# Changing a nanobody's loops against archaeal Nmd3

The surface this nanobody covers combines a helix, neighbouring strands and loops, with acidic side chains set among hydrophobic ones. It belongs to an archaeal Nmd3 N-terminal domain-containing protein.

Target sequence: MSKSTHFNNPKYFEAIIQLRPYNQEVFEFIEKQIQNKNNQEYFISKIEELKTGIDIYFSSQRYARTLGQLLKRKFPKGELLITKKMHTRDRMTDRELSRATVLFRLKKKRDDVKEE

Starting nanobody: EVQLLESGGGEVQPGGSLRLSCAASGFTFSDYFMSWYRQAPGKQREWVSVIFGSTIASYAESVKGRFTISRDNAKNTLYLQMSSLRAEDTAVYYCARLIILGGRFLVDSWGQGTLVTVKP

Numbering runs sequentially along each chain, without an antibody scheme. Every change lies in one of the binder's three recognition loops, CDR1 to CDR3. All structures and outcomes here are model predictions, and experiments might disagree.

## F52Y

F52, in CDR2, rests against the target's F27, E31 and I47. Does tyrosine improve predicted binding, or is it a liability?

It improves predicted binding greatly, and this mutant becomes the running best. Y52 keeps those contacts and adds a hydrogen bond to E31, although the binder's L101 loosens from target F7. The likely benefit is a hydroxyl that gives the carboxylate a partner without sacrificing the ring's packing.

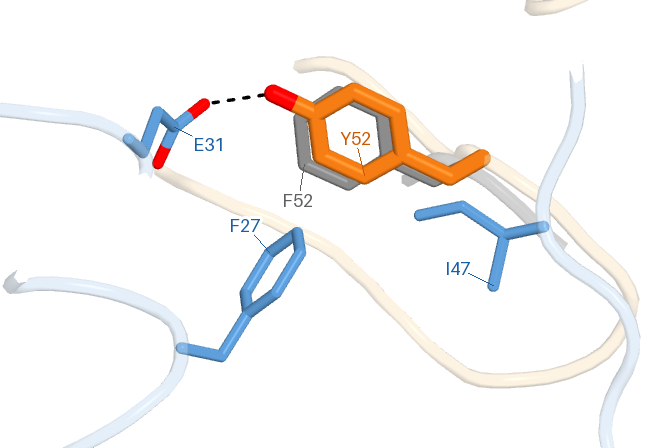
F52Y beside F27, E31 and I47, with the old side chain gray, the new one orange and target residues blue. Throughout, dashed lines are the polar contacts of just the one model drawn; the discussion ignores those that don't recur across predictions.

## I56H

I56, in CDR2, nestles among target Y22, F27, E49 and I54, its backbone hydrogen-bonded to E49. Does a histidine mutant at least match the running best?

No, it is predicted to fall far short. No reliable pose emerges, so its contacts are unknown. A polar ring plausibly suits this largely hydrophobic spot poorly.

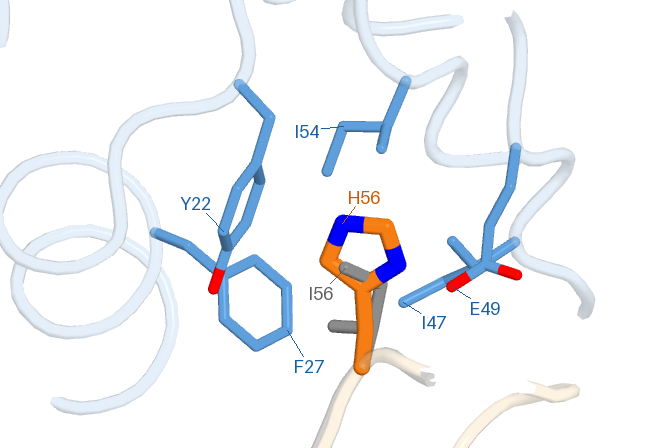
I56H laid onto the earlier pose, among target Y22, F27, I47, E49 and I54.

## L101F and G103P

In CDR3, L101 only grazes target F7 and Q40, while G103 shares a backbone hydrogen bond with target Y42. Do phenylalanine at 101 and proline at 103 disrupt association?

No, the model favours association, and both changes join the running best. F101 lies against target E31, I34, Q35 and I44, bonding backbone to backbone with I44. P103 meets the target's loop at N38, N39 and Q40. Broader packing and a stiffer CDR3 may both help, but neither change can be credited alone.

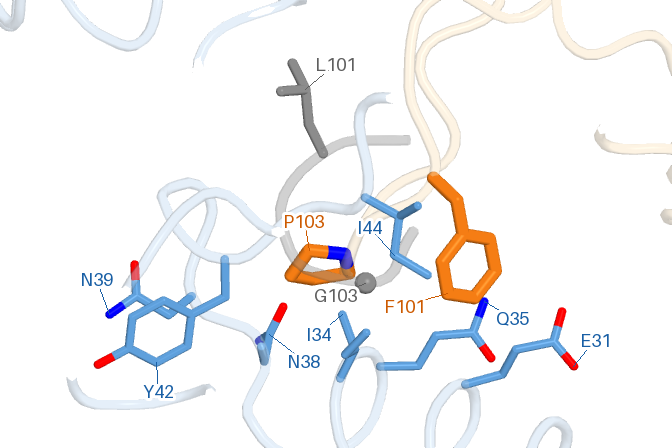
L101F and G103P near target I34, N38, N39 and I44, with the old binder laid onto the new pose.

## G53T

G53, in CDR2, just brushes target E49. Does threonine favour or disfavour modelled binding?

It does neither in the prediction, so glycine stays. T53 contacts target I47 and E49 and hydrogen-bonds to E49, but the backbones of binder S54, T55 and I56 lose their bonds to that glutamate. This looks like one way of holding E49 traded for another.

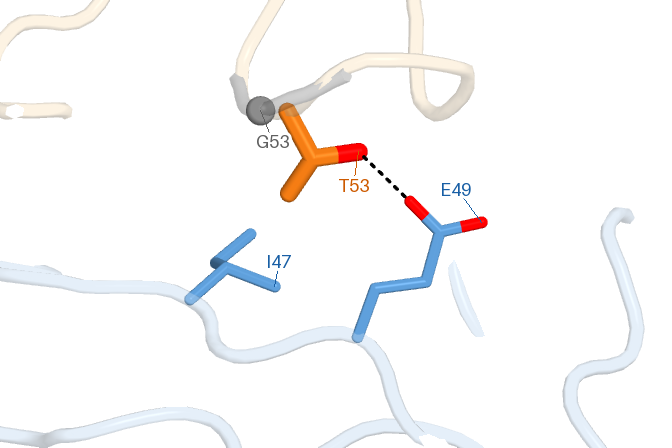
G53T beside target I47 and E49.

## G53Y and P103V

G53 has little contact with target E49, while P103 leans on target N38, N39 and Q40. Would tyrosine at 53 with valine at 103 be a gain or a loss?

A large predicted loss. The pose shifts: Y53 hydrogen-bonds to the backbone of target I47 and, through its own backbone, to E49, while V103 meets I34. The binder's F33 leaves target I44 and K46, and its Y52 stops packing against E31. The new bonds apparently cannot repay that displacement, which either change could cause.

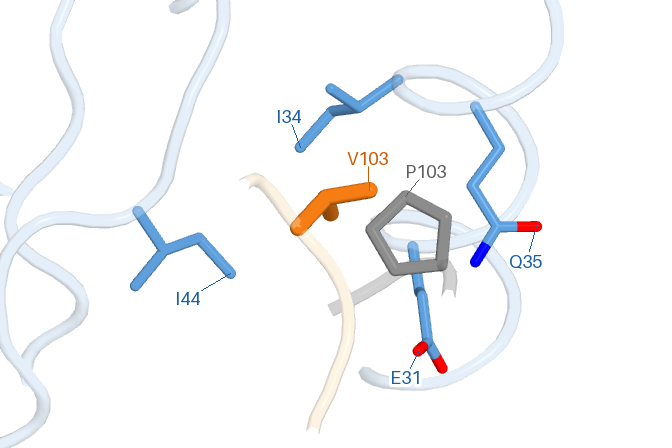
P103V near target E31, I34, Q35 and I44, with the old binder laid onto the new pose.

## I100G and F101L

In CDR3, I100 touches target P10 and F43, and F101 spans E31, I34, Q35 and I44. Is weaker binding predicted with glycine and leucine in their places?

Yes, weaker binding is expected. G100 merely skims target I44. L101 keeps the packing and backbone bond with I44 but misses the helix. Both changes remove hydrophobic surface, which probably explains the decline.

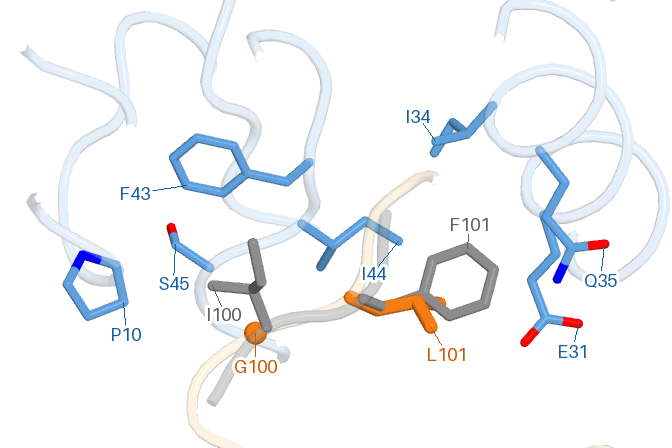
I100G and F101L with target P10, I34, F43 and I44.

## F33Y and S58K

F33, in CDR1, lies along target I44, S45 and K46, and S58, in CDR2, hydrogen-bonds to target E31. Do tyrosine at 33 and lysine at 58 improve computed binding, or are they a liability?

They are a severe liability in the model. Y33 contacts target I47 and bonds to its backbone, while K58 reaches Q24, F27 and E28 and forms a salt bridge with E31. But the pose moves, costing binder Y52 its packing with E31 and binder I56 its contact with F27. Attractive new contacts seem to come at the expense of the existing fit.

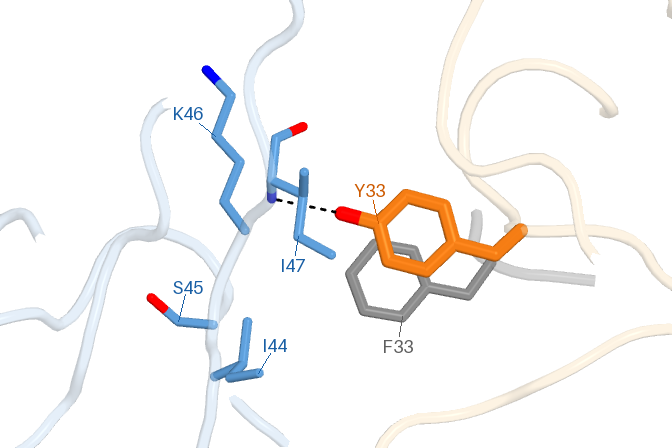
F33Y beside target I44, S45, K46 and I47.

## Y52L

Y52 sits against target F27, E31 and I47 and hydrogen-bonds to E31. Can a leucine mutant clear the bar set by the running best?

No, its computed binding falls short. L52 still touches F27 and I47, but not E31. CDR3 also rearranges, gaining contacts with target F7 and Y42 while losing others with P10, E31 and Q35. Leucine probably serves only the hydrophobic part of this mixed site.

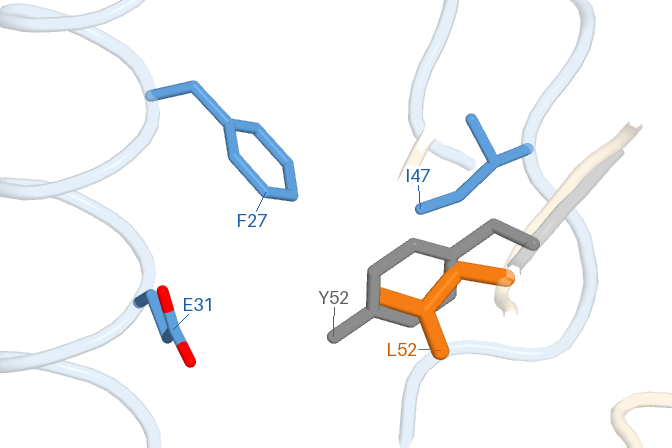
Y52L with target F27, E31 and I47.

## G53R and I99Y

G53 sits at the edge of target E49, and I99, in CDR3, rests on target P10. Do arginine at 53 and tyrosine at 99 disrupt association?

Yes, modelled association is badly disrupted. Y99 contacts target F7 and bonds to its backbone, while R53 brings a positive charge close to the target's K46. Repulsion is a plausible cause, though the pairing leaves the blame uncertain.

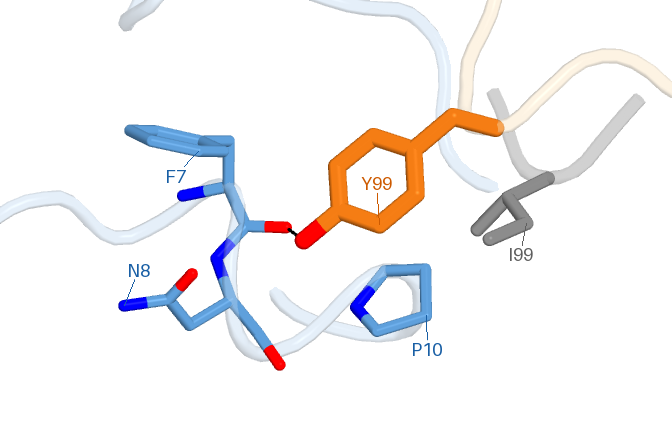
I99Y near target F7, N8 and P10.

## G53F

Here G53, with its faint touch on target E49, changes alone. Is phenylalanine predicted to favour or disfavour binding?

It strongly disfavours predicted binding. F53 only grazes target I47, and the contacts do not explain so large a drop. Perhaps the loop cannot hold its shape with a bulky residue here.

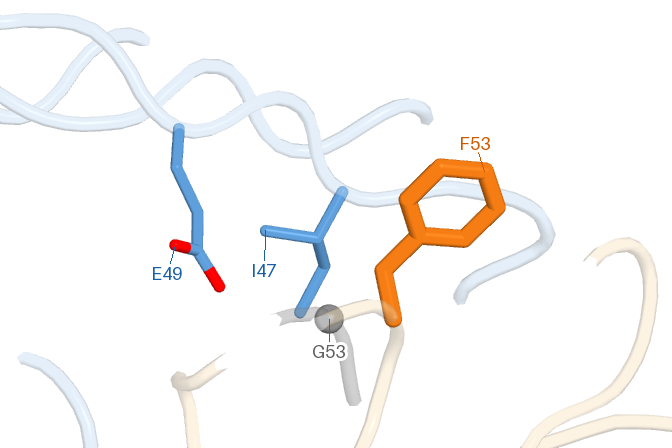
G53F beside target I47 and E49.

## S58W and R104S

S58 hydrogen-bonds to target E31, and R104, in CDR3, scarcely reaches target Q40. Are tryptophan at 58 and serine at 104 a gain or a loss?

A heavy loss, by the model's account. W58 spreads over target E28, E31, K32 and Q35, and S104 contacts Q40. The bond from position 58 disappears, as do binder I56's backbone bond to E49 and binder F101's packing against E31 and I34. The large indole may be nudging its neighbours out of place.

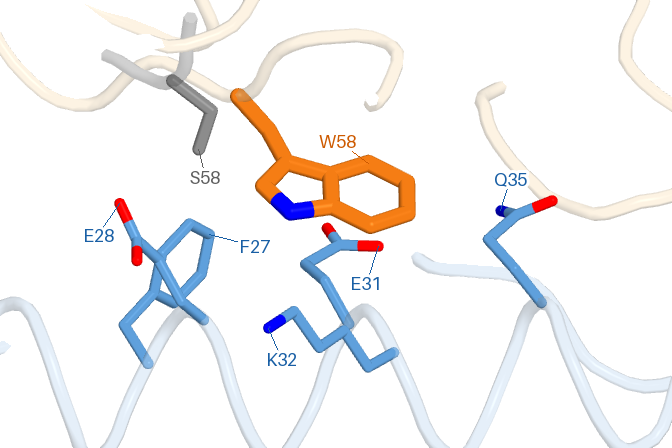
S58W against target F27, E28, E31, K32 and Q35.

## D31E

The binder's D31, in CDR1, has no lasting contact with the target. Is weaker binding expected with glutamate?

No, comparable binding is predicted, and aspartate stays. The longer side chain just reaches target K11. A change that keeps the same charge at the rim of the interface seems to matter little.

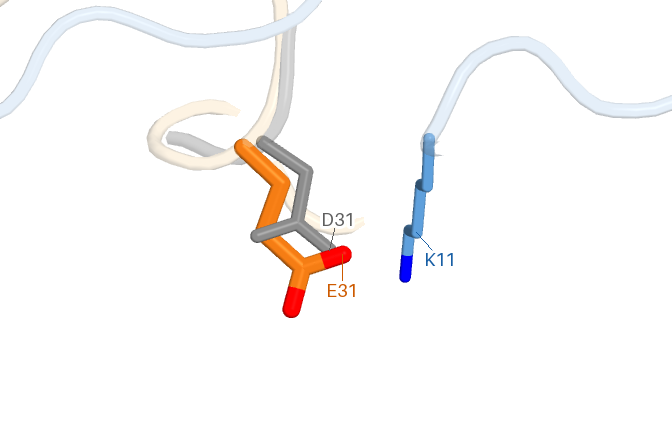
D31E near target K11.

## I100F and G102Y

I100 contacts target P10 and F43, while G102, also in CDR3, skims I34, Q35, Y42 and F43. Are phenylalanine at 100 and tyrosine at 102 an improvement or a liability?

A predicted liability. F100 keeps F43 and exchanges P10 for target F7. Y102 settles on I34 and Q35, while binder F101 loses Q35. The added rings may mostly redistribute contacts that the loop already makes.

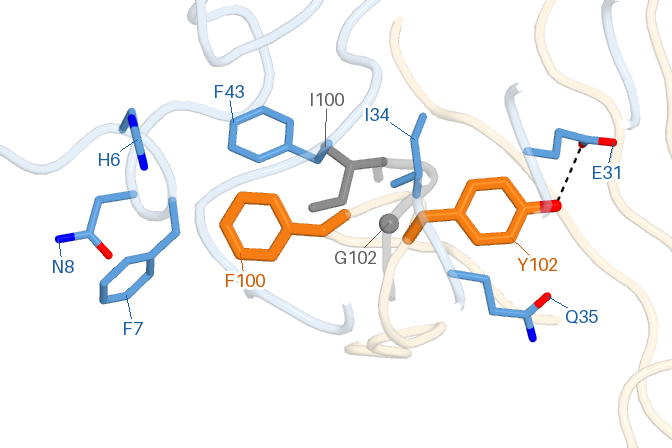
I100F and G102Y with target F7, I34, Q35 and F43.

## Y52K

Y52 combines its hydrogen bond to target E31 with packing against F27, E31 and I47. Is a lysine mutant at least as good as the running best?

No, its predicted binding is far poorer. K52 retains F27 and I47 and forms a salt bridge with E31, and binder D31 pairs with target K11. Yet binder I56 loses its backbone bond to E49, and F101 leaves target I34 and Q35. Complementary charge appears unable to replace tyrosine's fit.

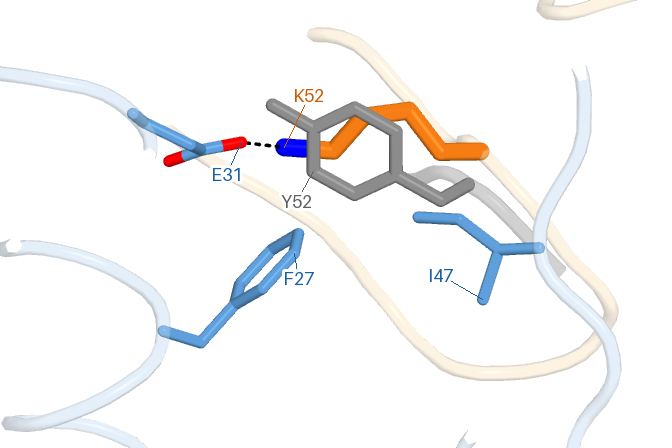
Y52K beside target F27, E31 and I47.

## G53L and G102A

Both glycines touch the target lightly, G53 at E49 and G102 at I34, Q35, Y42 and F43. Do leucine at 53 and alanine at 102 disrupt association?

Yes, the model predicts severe disruption. L53 only brushes target I47, as A102 does Y42 and F43. Binder S54 loses its backbone bond to E49, and binder I56 parts from target I54. This fits the idea that bulk at 53 distorts CDR2, though alanine may contribute.

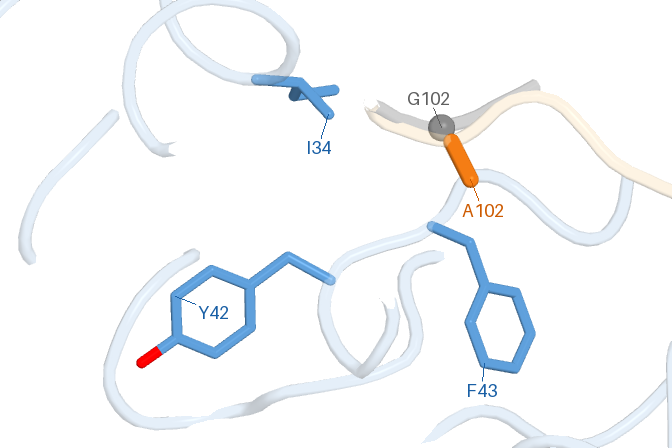
G102A near target I34, Y42 and F43.

## I99L and R104K

I99 rests on target P10, and R104 makes glancing contact with target Q40. Would leucine at 99 and lysine at 104 be a gain or a loss?

A predicted gain, and both enter the running best. L99 keeps P10, while K104 sits more closely against Q40. These conservative changes may refine the fit while preserving its chemistry, but their separate contributions are unknown.

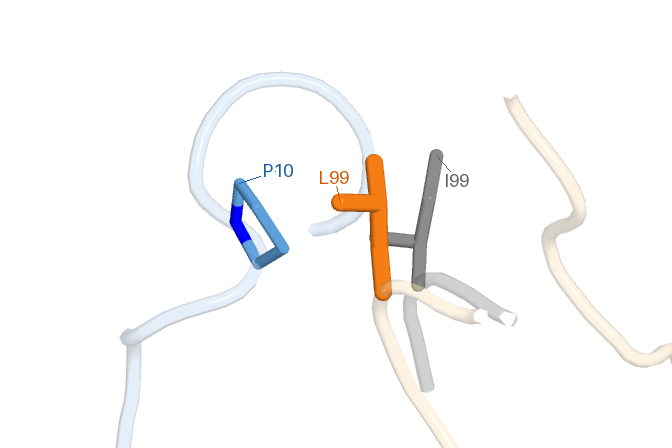
I99L against target P10.

## I56V and G102Y

I56 contacts target Y22, F27, E49 and I54, and G102 hovers by I34, Q35, Y42 and F43. Is a mutant with valine at 56 and tyrosine at 102 expected to bind less well than the running best?

Yes, weaker binding is predicted. The shorter V56 keeps the backbone bond to E49 but no longer reaches I54. Y102 only grazes target N39, Q40 and Y42. An underfilled site at 56 could be responsible, though G102Y also features in an earlier loss.

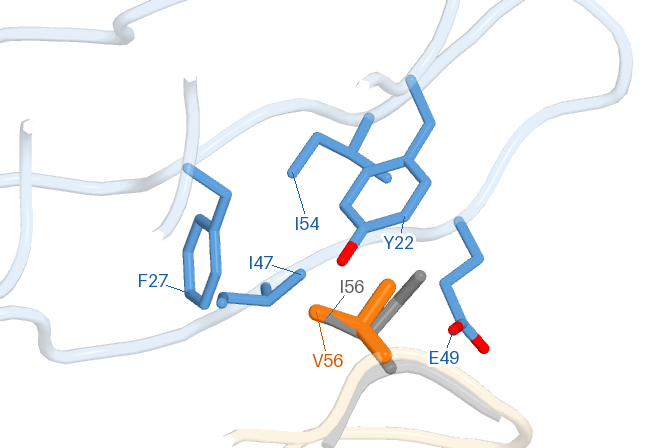
I56V among target Y22, F27, I47, E49 and I54.

## I56F and L106E

I56 fits among target Y22, F27, E49 and I54, while L106, in CDR3, hardly reaches target F7. Do phenylalanine at 56 and glutamate at 106 favour or disfavour predicted binding?

They strongly disfavour it in the model. F56 keeps the old contacts and adds target I47, but binder Y52 loses its packing against E31. E106 finds no stable partner. Crowding in CDR2, the new charge in CDR3 or both could be at fault.

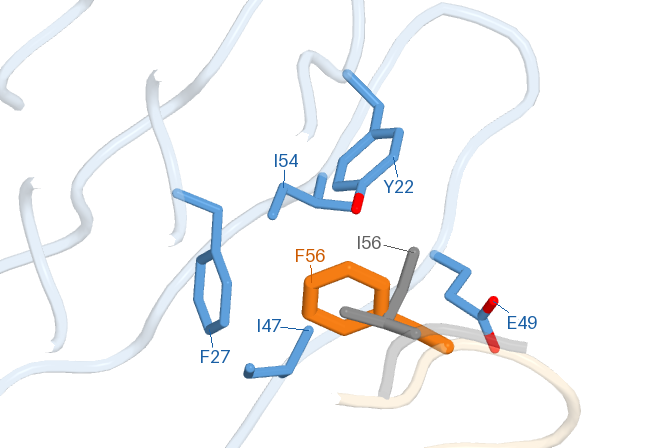
I56F among target Y22, F27, I47, E49 and I54.

## What this target wants from a binder

The best design overall carries F52Y, I99L, L101F, G103P and R104K. It is predicted to bind far better than the start, with a confidently modelled interface.

Final sequence: EVQLLESGGGEVQPGGSLRLSCAASGFTFSDYFMSWYRQAPGKQREWVSVIYGSTIASYAESVKGRFTISRDNAKNTLYLQMSSLRAEDTAVYYCARLLIFGPKFLVDSWGQGTLVTVKP

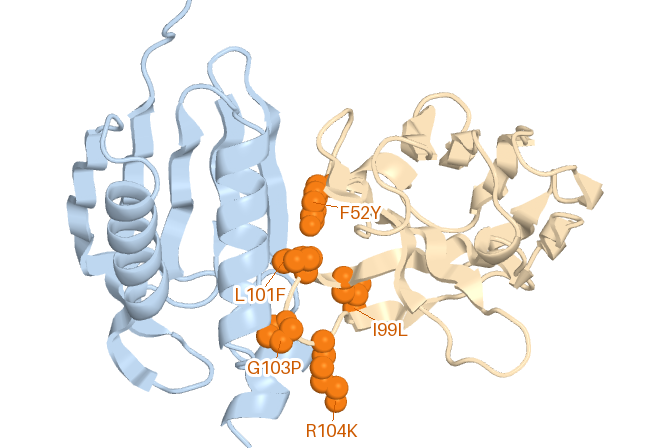
The final complex, with the target pale blue, the binder pale orange and side chains that differ from the start as orange spheres.

In CDR2, the predictions favour tyrosine at 52, which covers target F27 and I47 while hydrogen-bonding to E31, and isoleucine at 56, which reaches target Y22, F27 and I54. They favour a small residue at 53, where glycine accompanies backbone bonds from binder positions 54 to 56 to target E49 and threonine is tolerated. The binder's S58 and framework K64 supply polar partners for target E31 and E28, and its F33 covers the target strand from I44 to K46.

In CDR3, they favour aliphatic side chains at 99 and 100 near target P10, phenylalanine at 101 bridging helix and strand, and glycine at 102. Proline at 103 and lysine at 104 meet the target loop from N38 to Q40. These preferences all come from paired changes, so each is less certain alone.

The predictions argue against bulk at 53, leucine or lysine at 52 and histidine at 56, and more tentatively against resizing 56 or enlarging 58. On this surface, they discourage adding a salt bridge or a larger ring when it displaces contacts already in place.